Target, 30S ribosomal protein S3ae: MAKIAIKSKVKKVKRKFPVEIVAPEFLNSKKIGSSMVTDLNKLVGKTTKLSMMYITGSVKNQNVRLTFKITEVASGLAKTQLSNYQQIPYYLGRHIKTTTNLVEDSFVVTSKDGLNVRIKPFIVTKQAASGLVKSVIRNQTKKIIAEELANKTYDQFMNEVIGGKIQVGFRNTLKAILPLKAFEFKKITLE

Starting design, a 65-residue minibinder: SDAEIADKIAQLRLIVSYVKMGRRKWEASGGDKRDRREFEQLMQIAKNFGIANLGSLDMFDKLDQ

Co-folded model of the target and the binder:
Amino acid sequence: MAKIAIKSKVKKVKRKFPVEIVAPEFLNSKKIGSSMVTDLNKLVGKTTKLSMMYITGSVKNQNVRLTFKITEVASGLAKTQLSNYQQIPYYLGRHIKTTTNLVEDSFVVTSKDGLNVRIKPFIVTKQAASGLVKSVIRNQTKKIIAEELANKTYDQFMNEVIGGKIQVGFRNTLKAILPLKAFEFKKITLE
Amino acid sequence: SDAEIADKIAQLRLIVSYVKMGRRKWEASGGDKRDRREFEQLMQIAKNFGIANLGSLDMFDKLDQ
């Protein structure tokens, strides 16, 4: 029969600190989450995802997901930067019956404050668009977005995207090429 | 303003380049109906931006040199 020796050790638990995660200042530093951590510096680079509806309070925004990346932690607060804006694919698909009316693109533009932003527009025309006409729409869309970001900080641009006014303005600008049923951003990613 | 004029010229240059591509594509196809419709749509876009016809398009090309 084996002899059993019981040793009990009191193990010290590392202290965890509460940290409030807040949206950027342009979104009024709204609380978007909390975390309990032992090392505050390990939070930097981590992300929090939530529906845009929780930021704006509007049910119209439930089909957009925002991603916030923690950039710094100080005084019990984790400050973030909006790193991703993405529409739910099912919601975007409601605008189209065929791909002949769909214009999509993916390109990188630089903001006034030097940030590189990948933009994925999702454009639905009222009438079928041929390949070269779609190319006109793509090139003009890239041009007007590049101009907007050249004159605005990333946060200013994203505030206007979240407010929806940029999409309306671009739809009006692009109707000179072909009338649009919708102008949306499928995805906007800070790179 | 000079910035507004430069912006409009850049727009016209882009549109003119696509009208020319559409014309060449239609000509190369031997008159295909879909290529004709594409070219006519591109010409209508050019009209919306101030290029009324092929003669005006050719004149813009010469002046853009």
């Amino acid at each position: 029969m084996a002899k059993i020796a019981i040793k009990s050790k009191v193990k010290k638990v590392k202290r965890k600190f509460p940290v409030e995660i807040v949206a950027p200042e342009f979104l009024n530093s709204k609380k978007i989450g909390s975390s309990m951590v032992t090392d505050l510096n390990k939070l930097v680079g981590k992300t929090t995802k939530l529906s845009m509806m929780y930021i704006t309070g509007s049910v119209k925004n439930q089909n957009v997901r925002l991603t916030f990346k923690i950039t710094e932690v100080a005084s019990g607060l984790a400050k973030t930067q909006l790193s991703n804006y993405q529409q739910i694919p099912y919601y975007l698909g409601r605008h189209i019956k065929t791909t002949t009316n769909l214009v999509e693109d993916s390109f990188v533009v630089t903001s006034k404050d030097g940030l590189n932003v990948r933009i994925k527009p999702f454009i639905v025309t009222k009438q079928a668009a041929s390949g070269l006409v779609k190319s006109v729409i793509r090139n003009q869309t890239k041009k007007i977005i590049a101009e907007e970001l050249a004159n605005k900080t990333y946060d200013q641009f994203m505030n206007e995207v979240i407010g929806g006014k940029i999409q309306v303005g671009f739809r009006n600008t692009l109707k000179a090429i072909l009338p649009l049923k919708a102008f949306e951003f499928k995805k906007i990613t800070l790179e | 303003s000079d910035a507004e004029i430069a912006d409009k010229i850049a727009q016209l240059r882009l549109i003119v380049s696509y009208v020319k591509m559409g014309r060449r594509k239609w000509e190369a196809s031997g008159g295909d109906k879909r290529d004709r419709r594409e070219f006519e749509q591109l010409m209508q876009i050019a009209k919306n931006f101030g290029i009324a016809n092929l003669g005006s398009l050719d004149m813009f090309d010469k002046l853009d040199q």

The site spans a target helix that includes Gly131 to Glu147, the loop just before it, and a neighbouring patch at Ala176 to Leu178. The binder faces it with the first two of its three helices. Residues numbered above 100 always belong to the target. All structures and outcomes here are computer predictions, and none has been confirmed by experiment.

What happens when the starting design takes L14N in helix 1 and D61H in helix 3?

The variant outperforms it in silico by a wide margin and becomes the current lead. Leu14 rested against the target's Asn139, which Asn14 only grazes, and position 61 has no lasting contact either way. The binder's Gln11 switches from leaning on Gln140 to hydrogen bonding with it, while Tyr18 loses its contacts with Leu132 and Asn139. A polar residue may suit the amide-rich surface opposite position 14, but neither change can be credited alone.

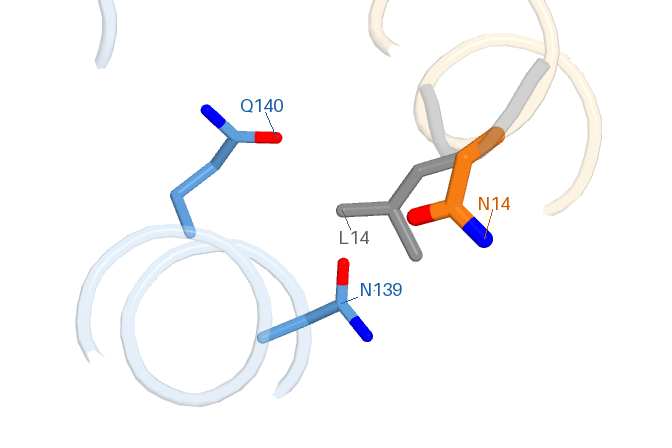
L14N near the target's Asn139 and Gln140, with the old side chain gray, the new one orange and target residues blue. Each close-up shows one of several predicted models, with close polar atoms joined by dashes; the discussion ignores those that don't recur across predictions.

How does D64N, near the end of helix 3, affect the design?

It plainly outperforms the current lead in silico and is carried forward. Neither Asp64 nor Asn64 holds a contact with the target, although the binder's Ile15 now settles against Val136. Removing a negative charge might help indirectly, but the local contacts offer no explanation.

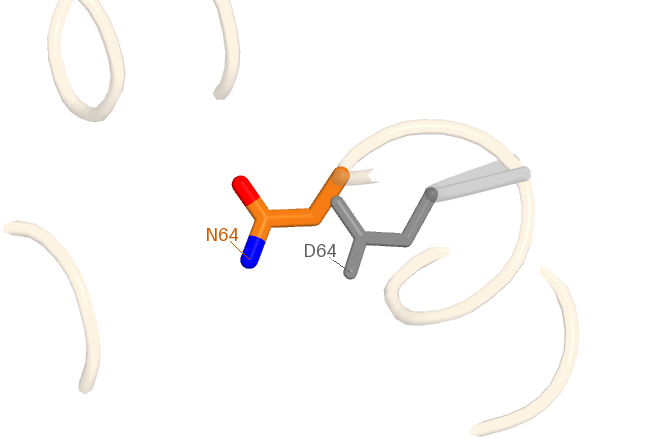
D64N, with no target residue near enough to be drawn.

What comes of pairing D7E with E38K?

This variant badly underperforms in silico, and no reliable binding arrangement is predicted. In the current lead, Asp7 forms a salt bridge with the target's Lys143. Glu38 hydrogen bonds to Ser130 and to the backbone of Gly131 and Leu132, at the start of the target helix. Exposed backbone NH groups at such a spot generally welcome a carboxylate, so the reversal to lysine is the likelier cause, though it is not tested alone.

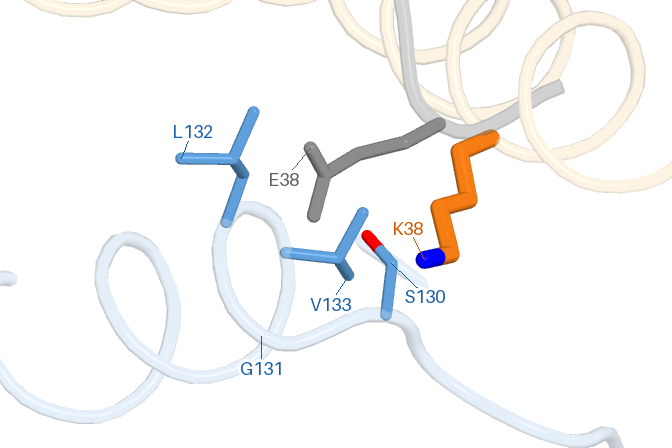
E38K beside the target's Ser130, Gly131, Leu132 and Val133.

How does N53D, in helix 2, compare with the current lead?

In silico it underperforms by a large margin. Asn53 just brushes the target's Ala176, and Asp53 makes no lasting contact. The binder's Asn48 and Phe49 pick up contacts with Ala176, but helix 1 loses the Asp7 salt bridge, the contact of Gln11 with Lys143 and that of Ile15 with Val136. The new charge may favor a seating that weakens helix 1's hold.

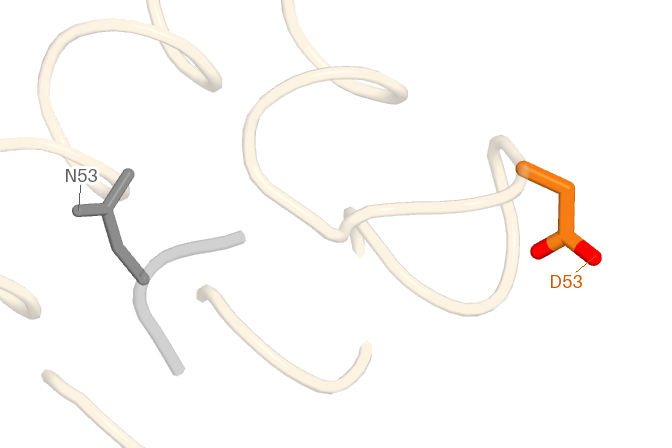
N53D, with the old binder laid onto the new pose and no target residue close enough to show.

And what about N53Q at the same position?

The variant performs on a par with the current lead in silico, so Asn53 stays. Gln53 skims Ala176 just as asparagine does. Since a longer neutral amide is tolerated, the trouble with aspartate probably lies in its charge.

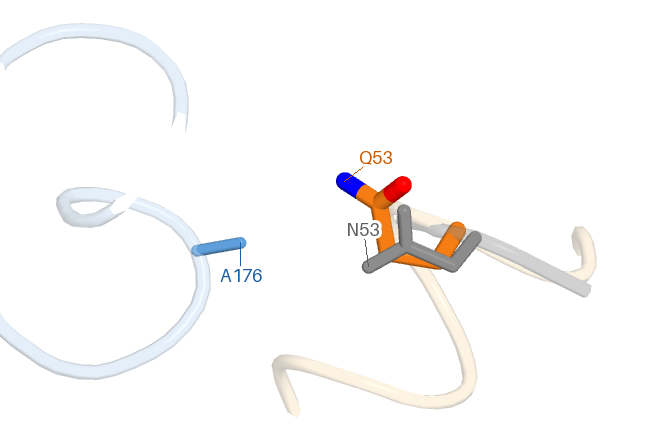
N53Q next to the target's Ala176.

What is the result of combining D7E, N14F and E38Q?

Together they plainly underperform in silico. Glu7 keeps the salt bridge to Lys143. Phe14 lies against Val136 and Asn139, replacing the hydrogen bond that Asn14 makes to Asn139 in the current lead. Gln38 keeps the backbone hydrogen bonds but loses the one to Ser130, which the binder's Gln41 now engages. Gln11 also gives up its bond to Gln140, and Ile15 leaves Val136. The added aromatic contact apparently cannot make up for these losses, though no single change is isolated.

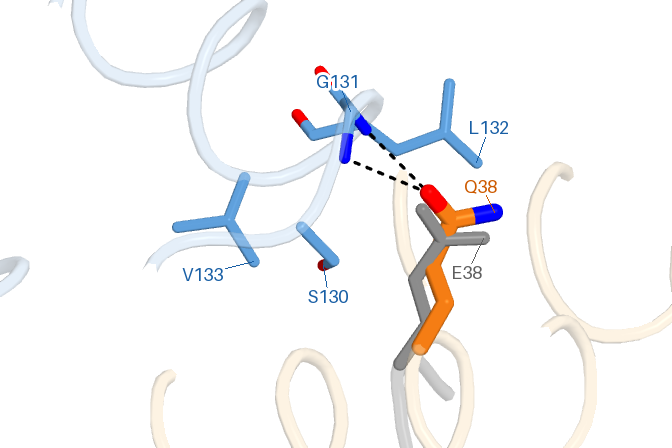
E38Q with the target's Ser130, Gly131, Leu132 and Val133.

What does L42F do in the middle of helix 2?

It underperforms severely in silico, leaving the binder without a dependable placement. Leu42 nestles against the target's Leu132 and Val133. Phenylalanine is also hydrophobic, so the likely problem is a rigid, bulkier ring that does not fit the space.

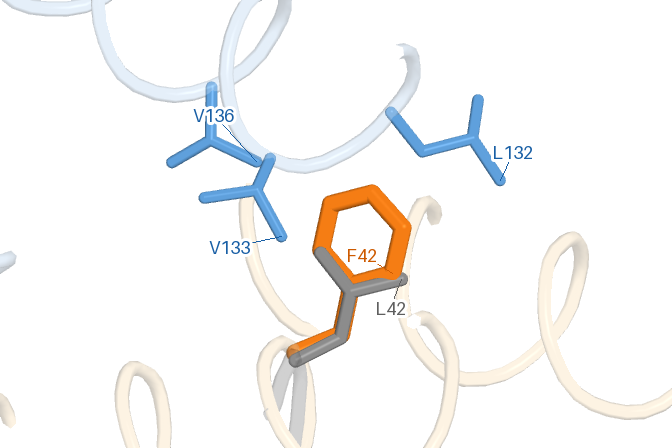
L42F near the target's Leu132, Val133 and Val136, with the variant laid onto the earlier design's pose.

How do E38D and L42I fare together?

The pair heavily underperforms in silico, and the prediction finds no convincing complex. Aspartate retains the charge of Glu38 but is a carbon shorter, so it may not reach Ser130 and the adjoining backbone. Isoleucine branches closer to the main chain than Leu42 and may meet Leu132 and Val133 poorly. Either could be responsible.

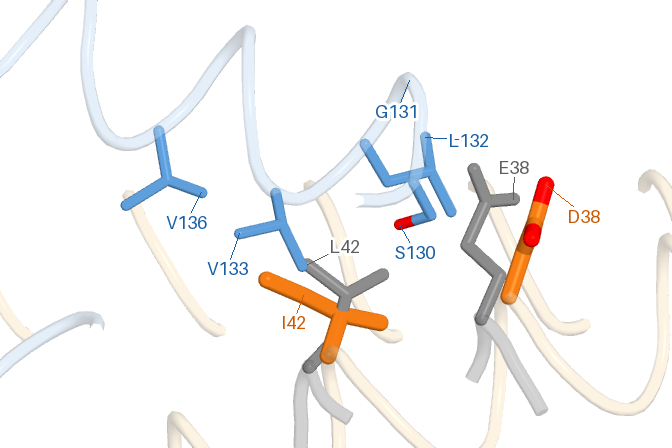
E38D and L42I opposite the target's Ser130 to Val133 and Val136.

What follows from Q11R, G22E and L42A?

The variant underperforms by far in silico, with no trustworthy docking. Gln11 hydrogen bonds to Gln140 and lies along Lys143, where arginine would bring like charges together. Gly22 sits at the fringe of Leu132, so glutamate would put a charge near a hydrophobic side chain. Ala42 would remove most of leucine's contact surface for Leu132 and Val133. Their shares in the result cannot be separated.

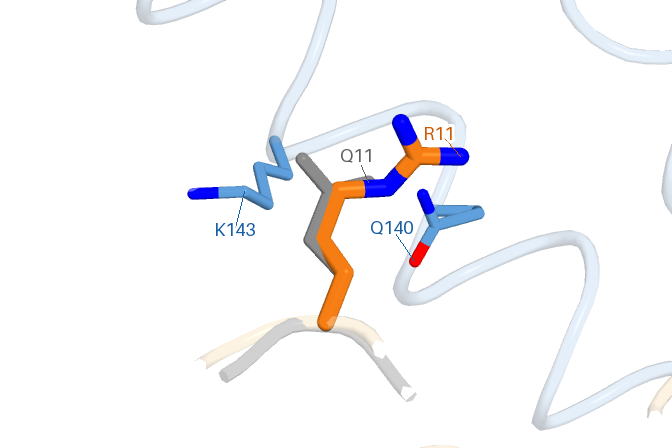
Q11R by the target's Gln140 and Lys143, with the variant laid onto the earlier design's pose.

Where do R34H, G50S and K62I leave the design?

This variant plainly outperforms the current lead in silico and replaces it, with all three changes kept. None of these positions has a persistent target contact before or after. The visible gain is a hydrogen bond from the binder's Asn48 to the backbone of Ile177. Effects on the binder's own fold or charge are possible, but the contacts do not identify a cause.

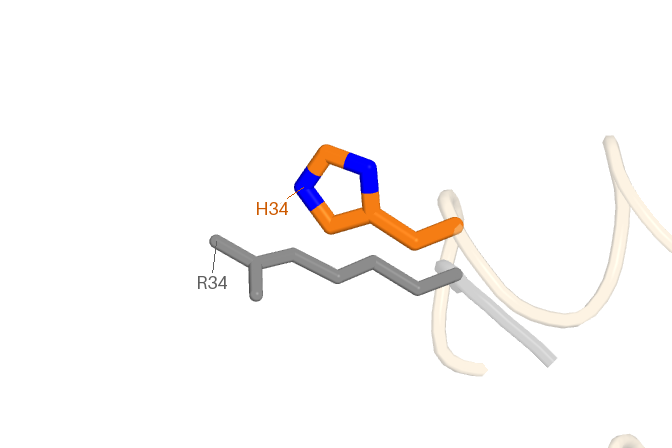
R34H, with no target residue within drawing range.

What happens with E38I and Q41M, both in helix 2?

The result is a large underperformance in silico. Ile38 still touches Ser130 but cannot make the hydrogen bonds of Glu38. Met41 stays against Val133 while losing the bond from Gln41 to the Ala128 backbone. A new contact between the binder's Phe49 and Gln140 does not compensate. This suggests that the target's loop and helix start need polar partners.

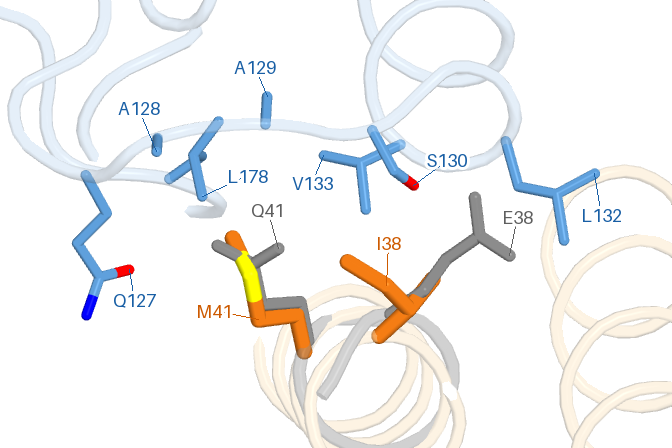
E38I and Q41M among the target's Gln127 to Ser130, Leu132, Val133 and Leu178.

How does a variant carrying L42A, I45V and F49H perform?

It drastically underperforms in silico, and its position on the target becomes uncertain. In the current lead, Leu42 covers Leu132 and Val133, Ile45 meets Ile177 and Leu178, and Phe49 rests on Ile177. These successive turns of helix 2 form a hydrophobic stripe. Making them smaller or more polar all at once probably leaves too little to bury against the target.

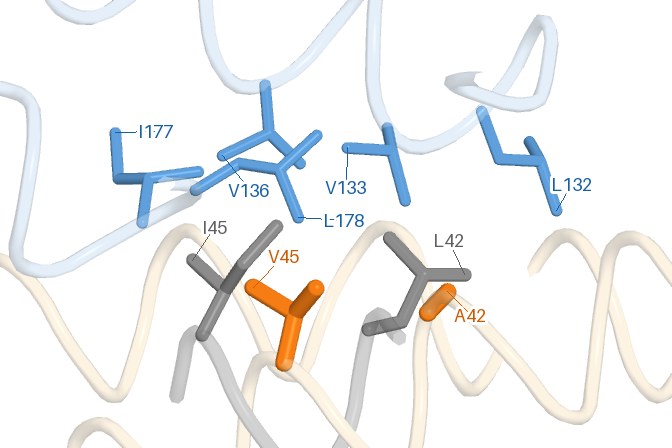
I45V and L42A facing the target's Leu132, Val133, Val136, Ile177 and Leu178.

What is the effect of R37E, Q41F and I45Q?

In silico the combination strongly underperforms and yields no credible bound arrangement. Arg37 only glances off Gln127 and Ala128, so its charge reversal is hard to interpret. Phe41 cannot supply the hydrogen bond to the Ala128 backbone, and Gln45 would set a polar amide against Ile177 and Leu178. Both look like chemical mismatches, though neither is tested alone.

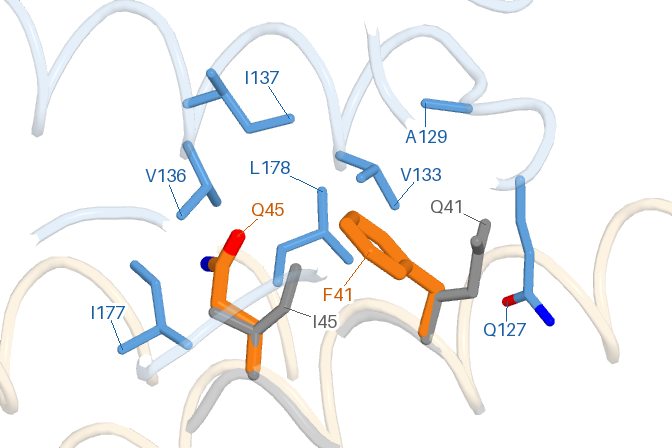
Q41F and I45Q amid target residues including Val133, Ile177 and Leu178, with the variant laid onto the earlier design's pose.

What does L42F do now that the current lead carries R34H, G50S and K62I?

Once more it greatly underperforms in silico. This time the binder moves, and Phe42 leaves Leu132 and Val133 for a faint contact with the target's Gln62. The Asp7 salt bridge and the contact of Ile15 with Val136 disappear. A large loss in both backgrounds supports the inference that the ring fits this site poorly.

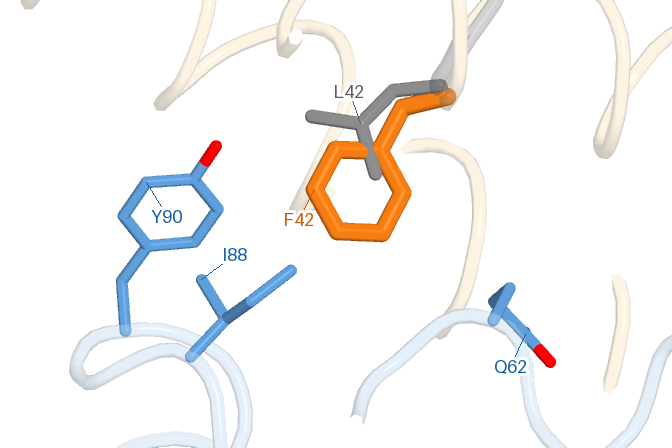
L42F with the target's Gln62, Ile88 and Tyr90, the old binder being laid onto the new pose.

How does the design respond to Q11N in helix 1?

The variant plainly underperforms the current lead in silico. Asn11 preserves both the hydrogen bond to Gln140 and the contact with Lys143, and the binder's Asn14 gains a bond to Asn139. However, Tyr18 loses the contacts with Leu132 and Asn139 that it has regained in the current lead, and Glu38 loses its bond to Gly131. The shorter side chain may keep its partners only by shifting the binder.

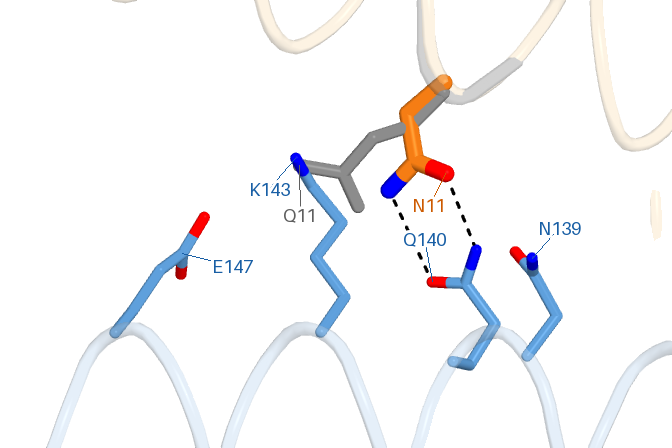
Q11N near the target's Asn139, Gln140, Lys143 and Glu147.

What do I15L and K25E, also in helix 1, bring about?

They underperform in silico by a long way, with no well-defined complex predicted. Ile15 fits against Val136 and Gln140, where leucine would present a different shape. Lys25 lightly touches Leu132, and glutamate would reverse the charge at that edge. The contacts do not reveal which matters more.

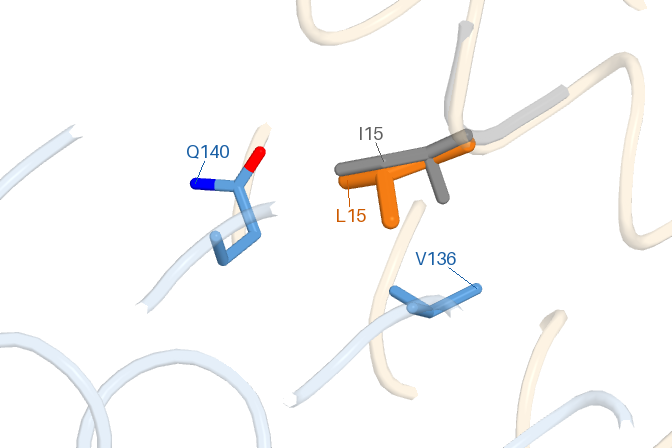
I15L beside the target's Val136 and Gln140, with the variant laid onto the earlier design's pose.

How do Q41I, L42W and N48V work out?

This variant also underperforms sharply in silico, and the binder cannot be placed with confidence. Ile41 and Val48 lack the amides through which Gln41 and Asn48 bond to the backbone of Ala128 and Ile177. Tryptophan at 42 is larger still than phenylalanine. Lost hydrogen bonds and crowding at Leu132 and Val133 could both contribute.

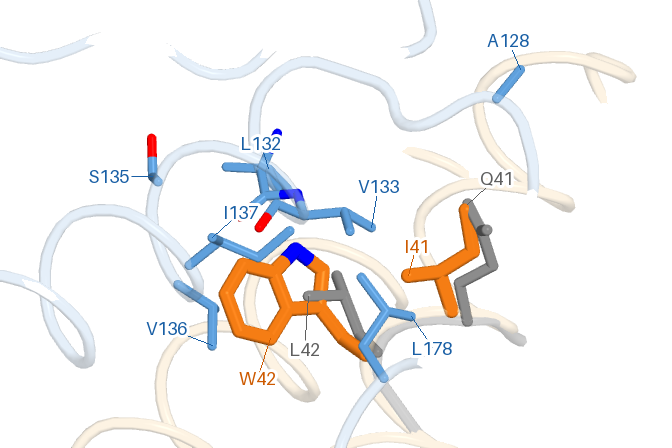
Q41I and L42W near target residues including Ala128, Leu132, Val133 and Val136, with the variant laid onto the earlier design's pose.

What happens when I15L, E38Q and F49Y are combined?

The variant underperforms in silico by a wide margin. Leu15 keeps Val136 but loses Gln140. Gln38 still hydrogen bonds to Ser130 and the Leu132 backbone, though no longer to Gly131, and Tyr49 rests on Ile177 as Phe49 does. These modest contact losses do not fully explain so large a drop.

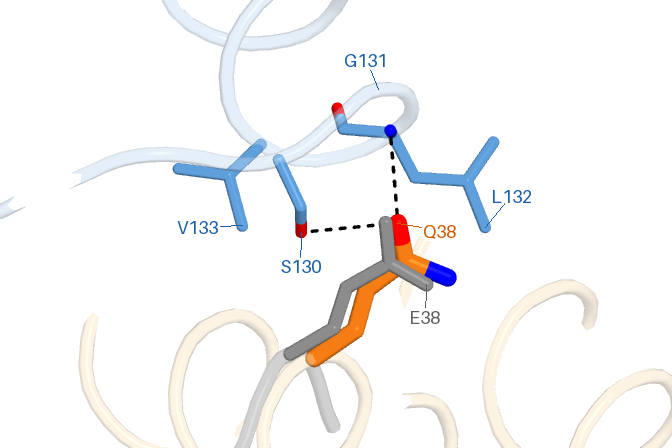
E38Q against the target's Ser130, Gly131, Leu132 and Val133.

The best design overall carries L14N, R34H, G50S, D61H, K62I and D64N. It far outperforms the start in silico, and its interface is predicted with confidence.

Final design: SDAEIADKIAQLRNIVSYVKMGRRKWEASGGDKHDRREFEQLMQIAKNFSIANLGSLDMFHILNQ

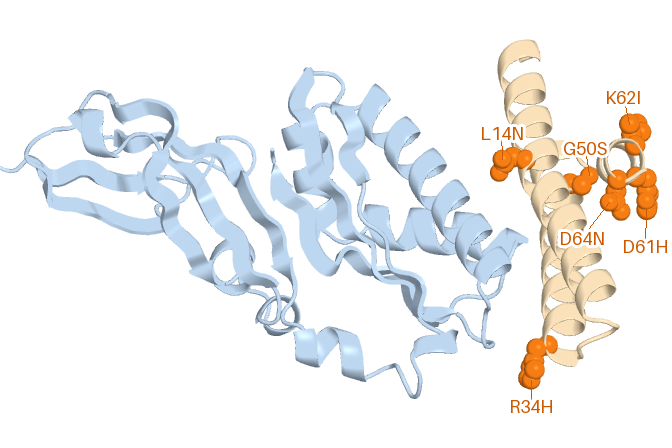
The whole final complex, with the target pale blue, the binder pale orange and side chains that differ from the start as orange spheres.

For this target, the predictions favor a hydrophobic core with polar contacts around it. On binder helix 2, Leu42 meets Leu132 and Val133, Ile45 meets Ile177 and Leu178, and Phe49 covers Ile177. Glu38 supplies a long acidic side chain to Ser130 and the start of the target helix, while the amides of Gln41 and Asn48 reach the target backbone. On helix 1, the favored pattern is an acid at 7 for Lys143, glutamine at 11 for Gln140, isoleucine at 15 for Val136, and tyrosine at 18 to span Leu132 to Asn139. The improving variants leave all of these in place, adding a small polar residue at 14 and changes away from the interface.

The clearest things to avoid, each tested alone, are phenylalanine at 42, aspartate at 53 and the shorter asparagine at 11. The predictions also disfavor replacing Glu38 or Ile15, thinning the hydrophobic stripe, and making positions 41 and 48 hydrophobic, although that evidence comes only from combined changes.